# Binder design against a Colwellia DUF3630 protein

The target is a DUF3630 domain-containing protein from Colwellia, possibly a single domain of it.

Target sequence: MLSKQHTINLISTIDNQITITFNTEWFQEDISTLSQLILSKIFHHQLKEKIIGADRENLRFTWQASEFLLNFDYYSQSCWVNAHDEVSQMTIPALHELLTASSSQ

The starting design is an 89-residue minibinder: QNFYNKIFTPKKPRRHLIFQEILKSEIMKLTGLSYEEVAKILRELYRRGELKKEFHEAFEAVNNGDKKEVEKLKKEMIKKFLEFLEKQK

Co-folded model of the target and the binder:
Amino acid sequence: MLSKQHTINLISTIDNQITITFNTEWFQEDISTLSQLILSKIFHHQLKEKIIGADRENLRFTWQASEFLLNFDYYSQSCWVNAHDEVSQMTIPALHELLTASSSQ
Amino acid sequence: QNFYNKIFTPKKPRRHLIFQEILKSEIMKLTGLSYEEVAKILRELYRRGELKKEFHEAFEAVNNGDKKEVEKLKKEMIKKFLEFLEKQK
């Protein structure tokens, strides 16, 4: 078997951060696939920066003139999106609706 | 803007991230290993299943504010880390 497939399980917003869960346990080598799964749903985004740490990865991107971070932390199996600055926080609800609409049946 | 860390833009940083950095910092002090060396070994132990329970319980204790349990679990994780290093010799 040559591939492993992940799907998004749940998208929720708590304290103006979009939390995303996946169907199965994931590892650091899966992050590039997981990030593309999420970012492909965000039409017209522009990836600006990728920071690869030992246990975490952060991708900074823009969408509708707002800046966000897509974050992964391996030990907690967590993935979340937060606004990069305070102005961009106002656009989080719209981004949440986009991600939820794209993931719905 | 968030000057200290691009990862921590919210007002309330995620508590489990803070715990992870404290754990790594203490291991670095005890062993003299670099951050990257400590992280690689922790990842190996986690993948072997040897620290999964401890991480899970520590995150839960952190979220509950149980400082005694957090400290106990941190010490157990450090002990397992040091034991692993000894086996590598």

The site spans target strands and loops, including Asp55, Arg56, Asp73, Tyr74, Tyr75 and Trp80, plus helical Glu29. All structures and binding outcomes here are computational estimates, not measurements.

Each mutant is compared with the baseline, the best design so far. Changed residues are the binder's, and the partners they touch are the target's.

## Mutant 1

Q: Glutamine 1 to lysine changes a loop residue without steady contacts; arginine 14 to aspartate removes a helix 1 hydrogen bond to Gln17 and packing on Trp80. Is this neutral for binding?

A: No, it is predicted to be detrimental. Neither replacement holds a contact, the pose shifts, and binder Glu21 loses its Arg56 salt bridge. Aspartate is probably too short.

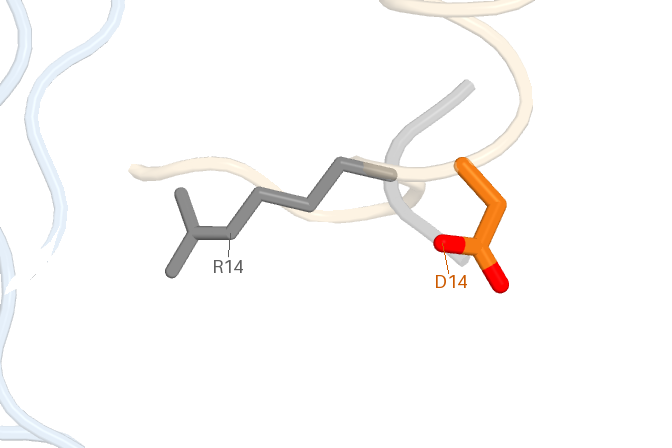
Arginine 14 to aspartate, superposed on the new pose, with old side chains gray, new orange and target residues blue (none is close enough here). The close-ups each come from a single predicted structure, whose polar contacts are dashed; the text goes by what most predictions agree on, which may be fewer bonds.

## Mutant 2

Q: Would phenylalanine 8 to tyrosine with leucine 17 to arginine improve the binder? Loop residue Phe8 lacks steady contacts; Leu17, in helix 1, packs against Arg56, Asp73 and Trp80.

A: Probably not; it looks far worse, with no reliable docking. A positive charge beside Arg56 is a plausible cause.

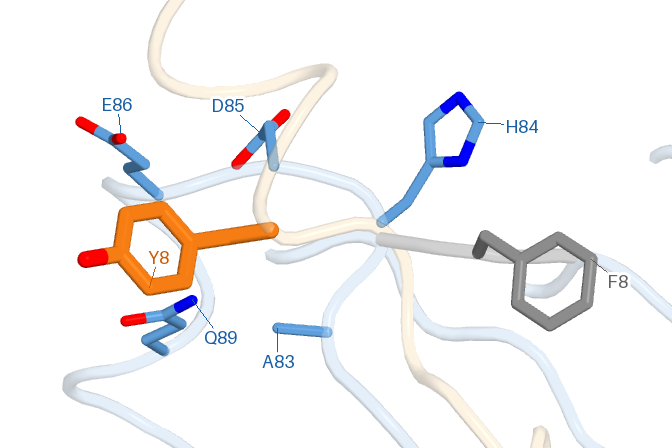
Phenylalanine 8 to tyrosine, overlaid on the earlier pose, near target His84, Asp85 and Glu86.

## Mutant 3

Q: Do glutamate 21 to aspartate and arginine 43 to glutamate reduce affinity? Glu21 pairs with Arg56. Arg43, in helix 2, pairs with Asp55, contacts Tyr74 and hydrogen-bonds to Ala54 and Tyr75.

A: Yes, predicted affinity falls sharply, and placement becomes uncertain. Glu43 likely repels Asp55, while Asp21 may fall short of Arg56.

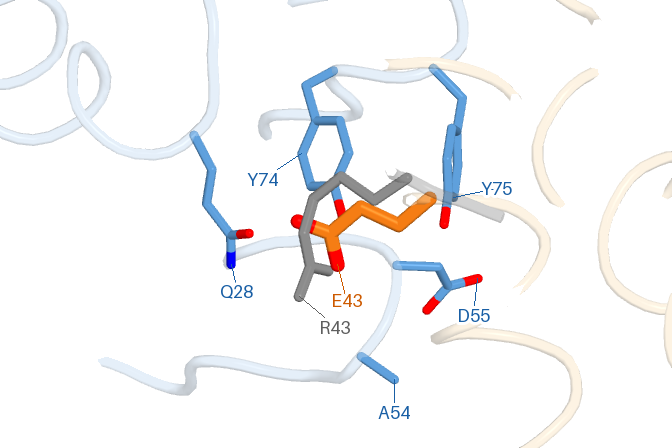
Arginine 43 to glutamate, near target Ala54, Asp55 and Tyr74.

## Mutant 4

Q: Pro10 grazes Gln17 and Asn82; Arg47, in helix 2, rests on Phe27 and pairs with Glu29. Do proline 10 to alanine and arginine 47 to methionine help the binder stick?

A: No, predicted binding is much worse, without a dependable pose. Methionine cannot form the salt bridge, and losing proline may loosen the start of helix 1.

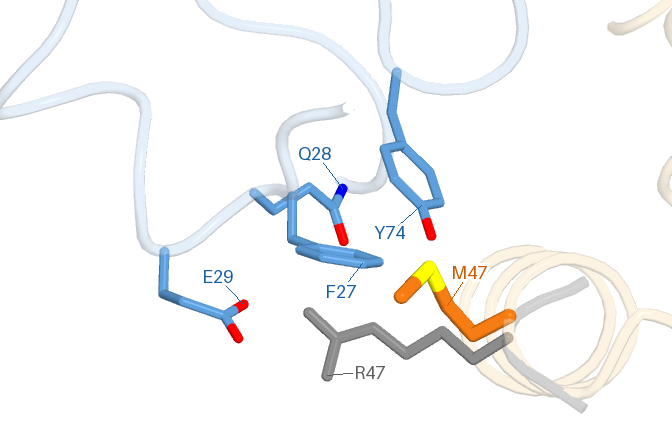
Arginine 47 to methionine, overlaid on the earlier pose, near target Phe27 and Glu29.

## Mutant 5

Q: Where does proline 13 to arginine (helix 1) with lysine 67 to glutamate (helix 4) land? Neither original residue steadily touches the target.

A: Far above the baseline in predicted binding, so both changes carry forward. Arg13 hydrogen-bonds to Gln17 and lies against Ser78 and Trp80, seemingly taking over from binder Arg14. The pose shifts, bringing binder Phe3 and Tyr4 into contact. Glu67 stays unengaged, making Arg13 the likelier contributor.

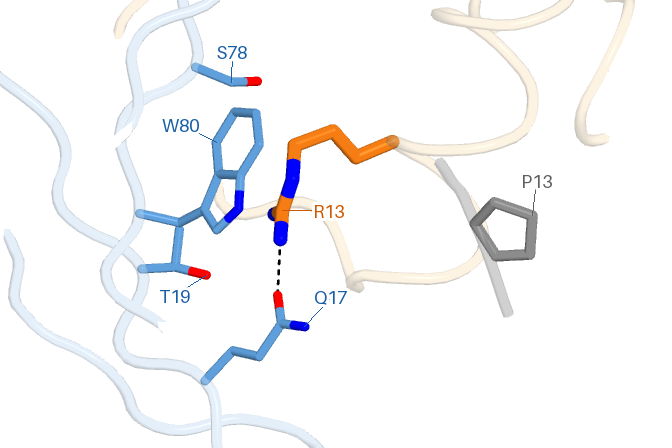
Proline 13 to arginine, superposed on the new pose, near target Gln17, Ser78 and Trp80.

## Mutant 6

Q: Is arginine 13 to isoleucine with lysine 24 to arginine neutral? Arg13 touches Gln17, Ser78 and Trp80; Lys24, in helix 1, pairs with Asp55 near Arg56.

A: Yes, about neutral in prediction, and the baseline stays. Ile13 keeps the packing without the hydrogen bond, and Arg24 keeps the salt bridge. New contacts elsewhere, including binder Ile7 on Ser12, may compensate.

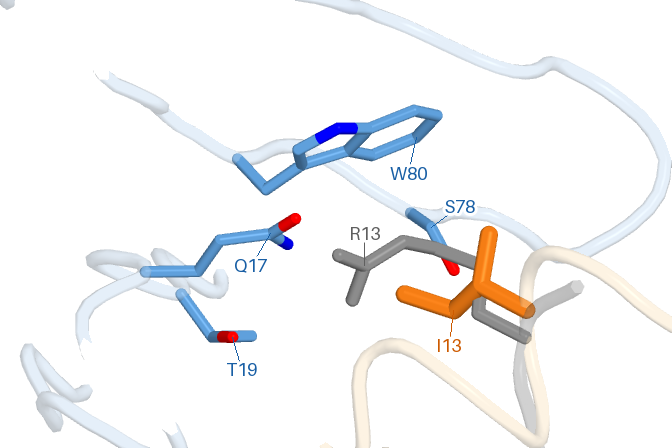
Arginine 13 to isoleucine, near target Gln17, Ser78 and Trp80.

## Mutant 7

Q: Would leucine 17 to phenylalanine with arginine 43 to glutamate help? Leu17 touches Arg56 and Asp73; Arg43's partners include Gln28 and Asp55.

A: Probably not; it looks much worse and has no settled pose. Charge reversal beside Asp55 is again suspect, though phenylalanine may also crowd its neighbours.

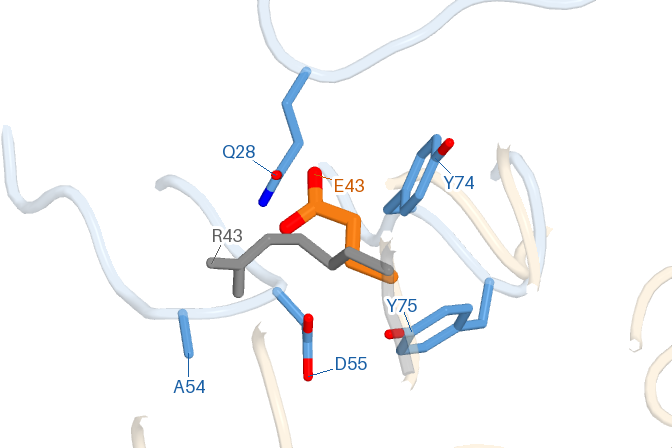
Arginine 43 to glutamate, overlaid on the earlier pose, near target Gln28 and Asp55.

## Mutant 8

Q: Do tyrosine 4 to phenylalanine and valine 62 to isoleucine reduce affinity? Loop residue Tyr4 covers Asn23, Thr24, Glu25 and Gln77; Val62, in helix 3, lacks steady contacts.

A: No, they raise predicted affinity, and both join the baseline. Phe4 keeps the same partners, suggesting the hydroxyl is dispensable, and Ile62 remains off the interface. Binder Arg13 gains a hydrogen bond to Thr19, but the contacts do not reveal which change helps.

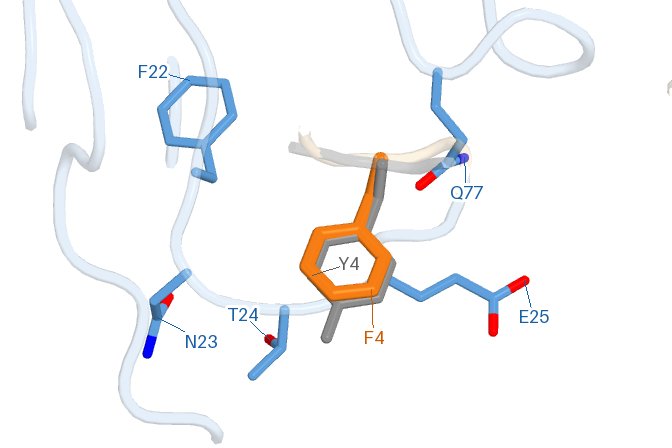
Tyrosine 4 to phenylalanine, near target Asn23, Glu25 and Gln77.

## Mutant 9

Q: Phe4 covers Asn23 through Glu25, and Arg43 pairs with Asp55. Do phenylalanine 4 to tyrosine and arginine 43 to leucine tighten binding?

A: No, computed binding is far worse, with no trustworthy placement. Earlier designs dock with Tyr4, so suspicion falls on leucine, whose side chain offers neither charge nor hydrogen bonds.

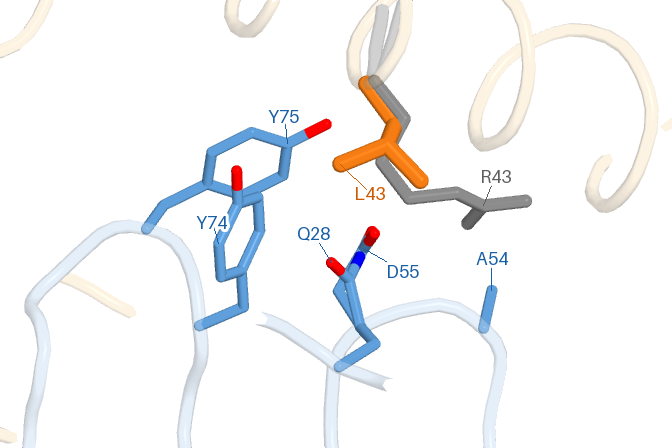
Arginine 43 to leucine, overlaid on the earlier pose, near target Ala54 and Asp55.

## Mutant 10

Q: Where does phenylalanine 8 to tyrosine with arginine 43 to lysine land? Phe8 brushes Ile14, Thr19, Ser76 and Ser78; Arg43 engages Gln28, Ala54, Asp55 and Tyr75.

A: Above the baseline in predicted binding, and both are kept. Tyr8 still makes only glancing contact. Lys43 preserves arginine's interactions, adding a Gln28 hydrogen bond and Tyr74 packing. Its slimmer charged tip may fit better, though neither change is isolated.

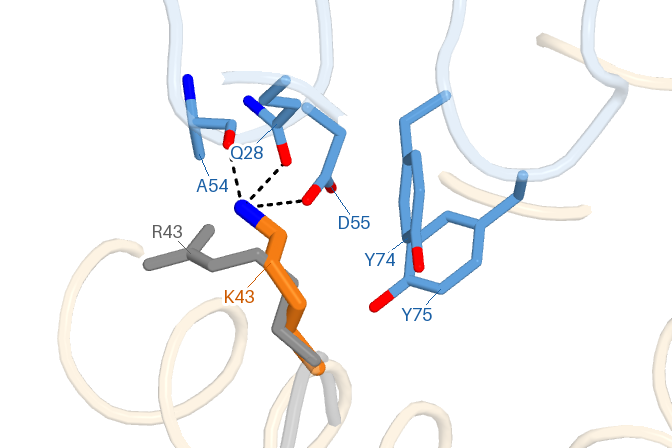
Arginine 43 to lysine, near target Gln28, Asp55 and Tyr74.

## Mutant 11

Q: Is glutamine 20 to arginine with phenylalanine 55 to tryptophan neutral? Gln20, in helix 1, hydrogen-bonds to Arg56 and Asp73; both it and helix 3's Phe55 touch Tyr75.

A: No, it is predicted to be very detrimental. Arg20 pairs with Asp55 and Asp73 but gives up Arg56. Trp55 keeps Tyr75, while binder Leu17 loses Asp73 and Trp80. The added bulk may disturb the fit.

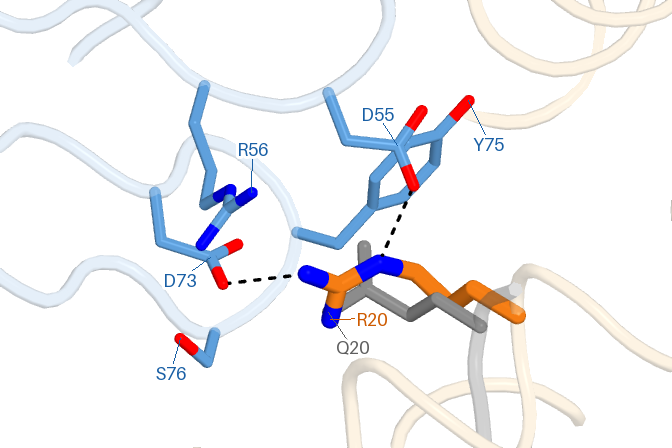
Glutamine 20 to arginine, near target Asp55, Arg56 and Asp73.

## Mutant 12

Q: Would phenylalanine 55 to arginine with phenylalanine 59 to leucine be better? Both helix 3 rings rest on Tyr75, and Phe59 also meets Ser76.

A: Probably not; it looks far worse. Arg55 hydrogen-bonds to the Tyr74 and Tyr75 backbone and Leu59 retains its partners, but binder Lys43 loses its Asp55 salt bridge and binder Gln20 its Asp73 hydrogen bond. The rings may hold this region in register.

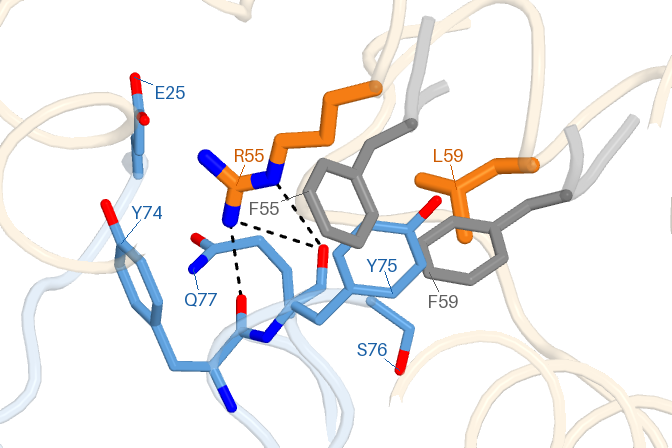
Phenylalanine 55 to arginine and phenylalanine 59 to leucine, near target Tyr74, Tyr75 and Ser76.

## Mutant 13

Q: Do lysine 6 to threonine and lysine 43 to isoleucine reduce affinity? Loop residue Lys6 skims Thr21; Lys43 bonds to Gln28, Ala54, Asp55 and Tyr75.

A: Yes, modelled affinity drops greatly. Thr6 makes no lasting contact, and Ile43 merely leans on Gln28 and Ala54. Losing the salt bridge and hydrogen bonds is the likely cost.

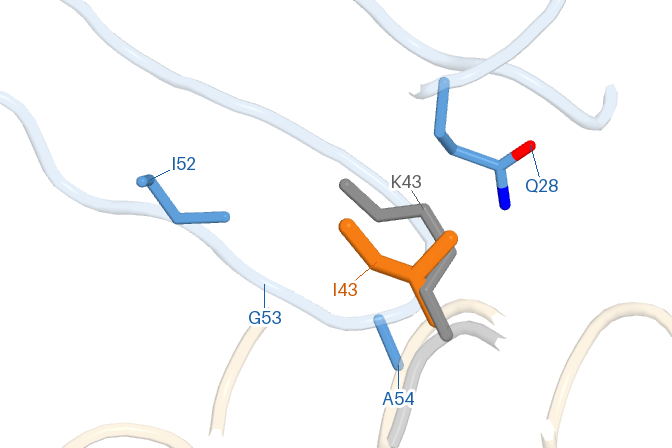
Lysine 43 to isoleucine, superposed on the new pose, near target Gln28 and Ala54.

## Mutant 14

Q: Phe55 and Phe59 both press on Tyr75. Do phenylalanine 55 to valine and phenylalanine 59 to methionine strengthen binding?

A: No, it is expected to be much weaker. Val55 hardly reaches Tyr75, Met59 touches only Ser76, and binder Lys43 loses its salt bridge. Hydrophobic character alone seems insufficient.

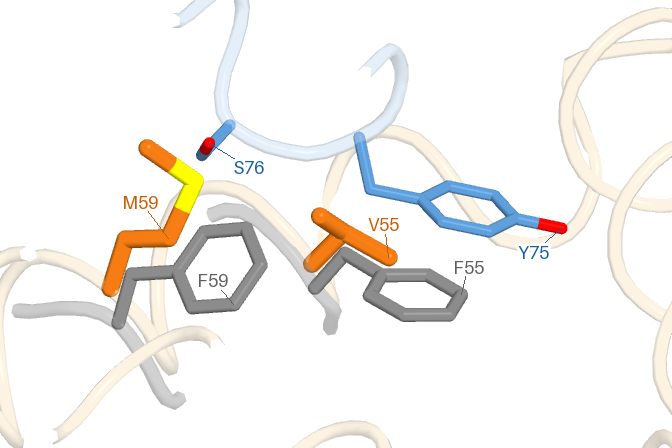
Phenylalanine 55 to valine and phenylalanine 59 to methionine, near target Tyr75 and Ser76.

## Mutant 15

Q: Where does alanine 39 to serine with phenylalanine 55 to glutamate land? Ala39, in helix 2, grazes Ala54, Asp55 and Tyr75; Phe55 packs against Tyr75.

A: Far below the baseline in prediction, with docking unresolved. Glutamate probably puts an unwelcome charge where rings meet; serine's share is unknown.

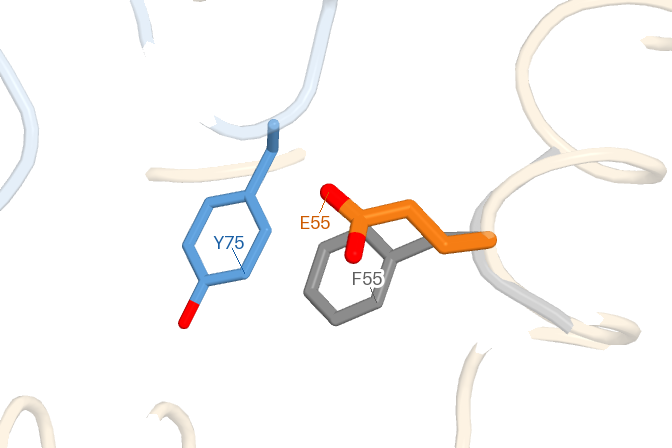
Phenylalanine 55 to glutamate, overlaid on the earlier pose, near target Tyr75.

## Mutant 16

Q: Is glutamine 20 to asparagine with lysine 43 to glutamate neutral? Gln20 bridges Arg56 and Asp73, and Lys43 pairs with Asp55.

A: No, it is predicted to be severely detrimental, leaving no convincing pose. Asparagine may be too short to bridge, and glutamate again likely repels Asp55.

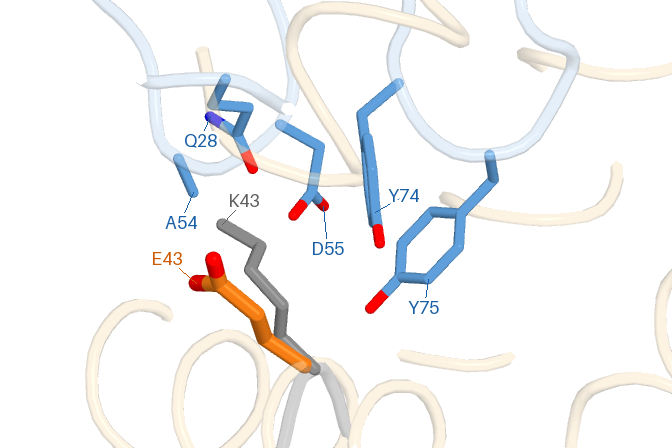
Lysine 43 to glutamate, overlaid on the earlier pose, near target Gln28 and Asp55.

## Mutant 17

Q: Would isoleucine 7 to serine with phenylalanine 55 to tyrosine help? Loop residue Ile7 sits on Leu10, Thr19 and Thr21, and Phe55 on Tyr75.

A: Probably not; it looks far worse and cannot be placed reliably. Serine sheds nonpolar surface, and tyrosine's hydroxyl may not fit; either could be responsible.

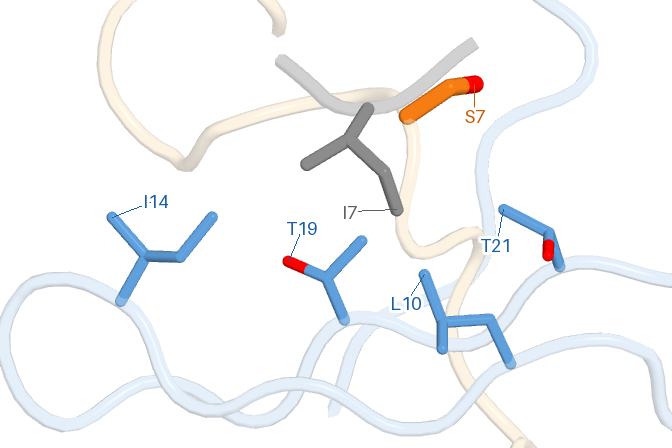
Isoleucine 7 to serine, overlaid on the earlier pose, near target Leu10, Thr19 and Thr21.

## Mutant 18

Q: Do arginine 13 to phenylalanine and arginine 47 to lysine reduce affinity? Arg13 hydrogen-bonds to Gln17 and Thr19 beside Trp80; Arg47 touches Phe27 and Glu29.

A: Yes, predicted affinity falls steeply. Phe13 packs on Thr19, Ser78 and Trp80 without hydrogen bonds; Lys47 keeps its Glu29 salt bridge but leaves Phe27. Since mutant 6 tolerates Ile13, ring bulk or the lost Phe27 contact may matter more than those bonds.

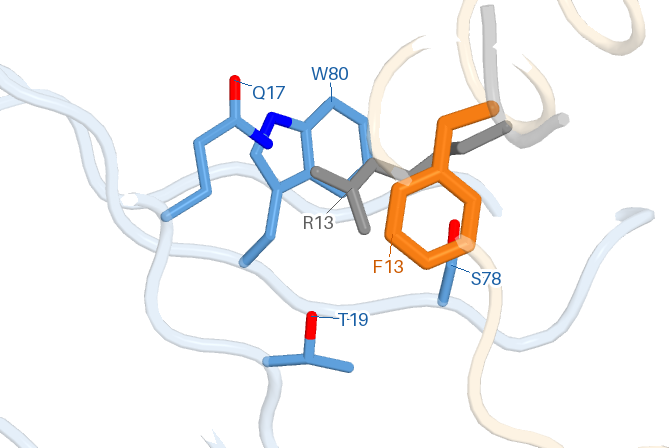
Arginine 13 to phenylalanine, near target Gln17, Thr19 and Trp80.

## What the target wants

The best design is mutant 10, predicted to bind far better than the start, with a confidently modelled interface. It carries Phe4, Tyr8, Arg13, Lys43, Ile62 and Glu67.

Final sequence: QNFFNKIYTPKKRRRHLIFQEILKSEIMKLTGLSYEEVAKILKELYRRGELKKEFHEAFEAINNGDEKEVEKLKKEMIKKFLEFLEKQK

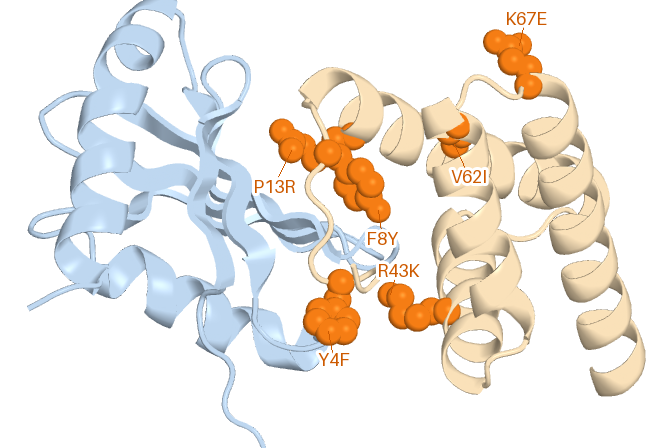
The final complex, target pale blue and binder pale orange, with side chains that differ from the start as orange spheres.

Changes come in pairs, so individual preferences are inferences. The predictions favor a positive side chain at binder position 43 beside target Asp55, with lysine in the best design, and phenylalanines at 55 and 59 against target Tyr75. They favor leucine at 17 and glutamine at 20 by target Arg56 and Asp73, and arginine at 47 for target Phe27 and Glu29. Position 13 suits a side chain reaching target Trp80, such as arginine or isoleucine, while a ring at 4 and isoleucine at 7 extend the packing. Binder Glu21, Lys24 and Lys52 supply further salt bridges.

The predictions argue against acidic or nonpolar residues at 43, replacing the helix 3 phenylalanines, and adding bulk at 17 or 20, even when new salt bridges appear.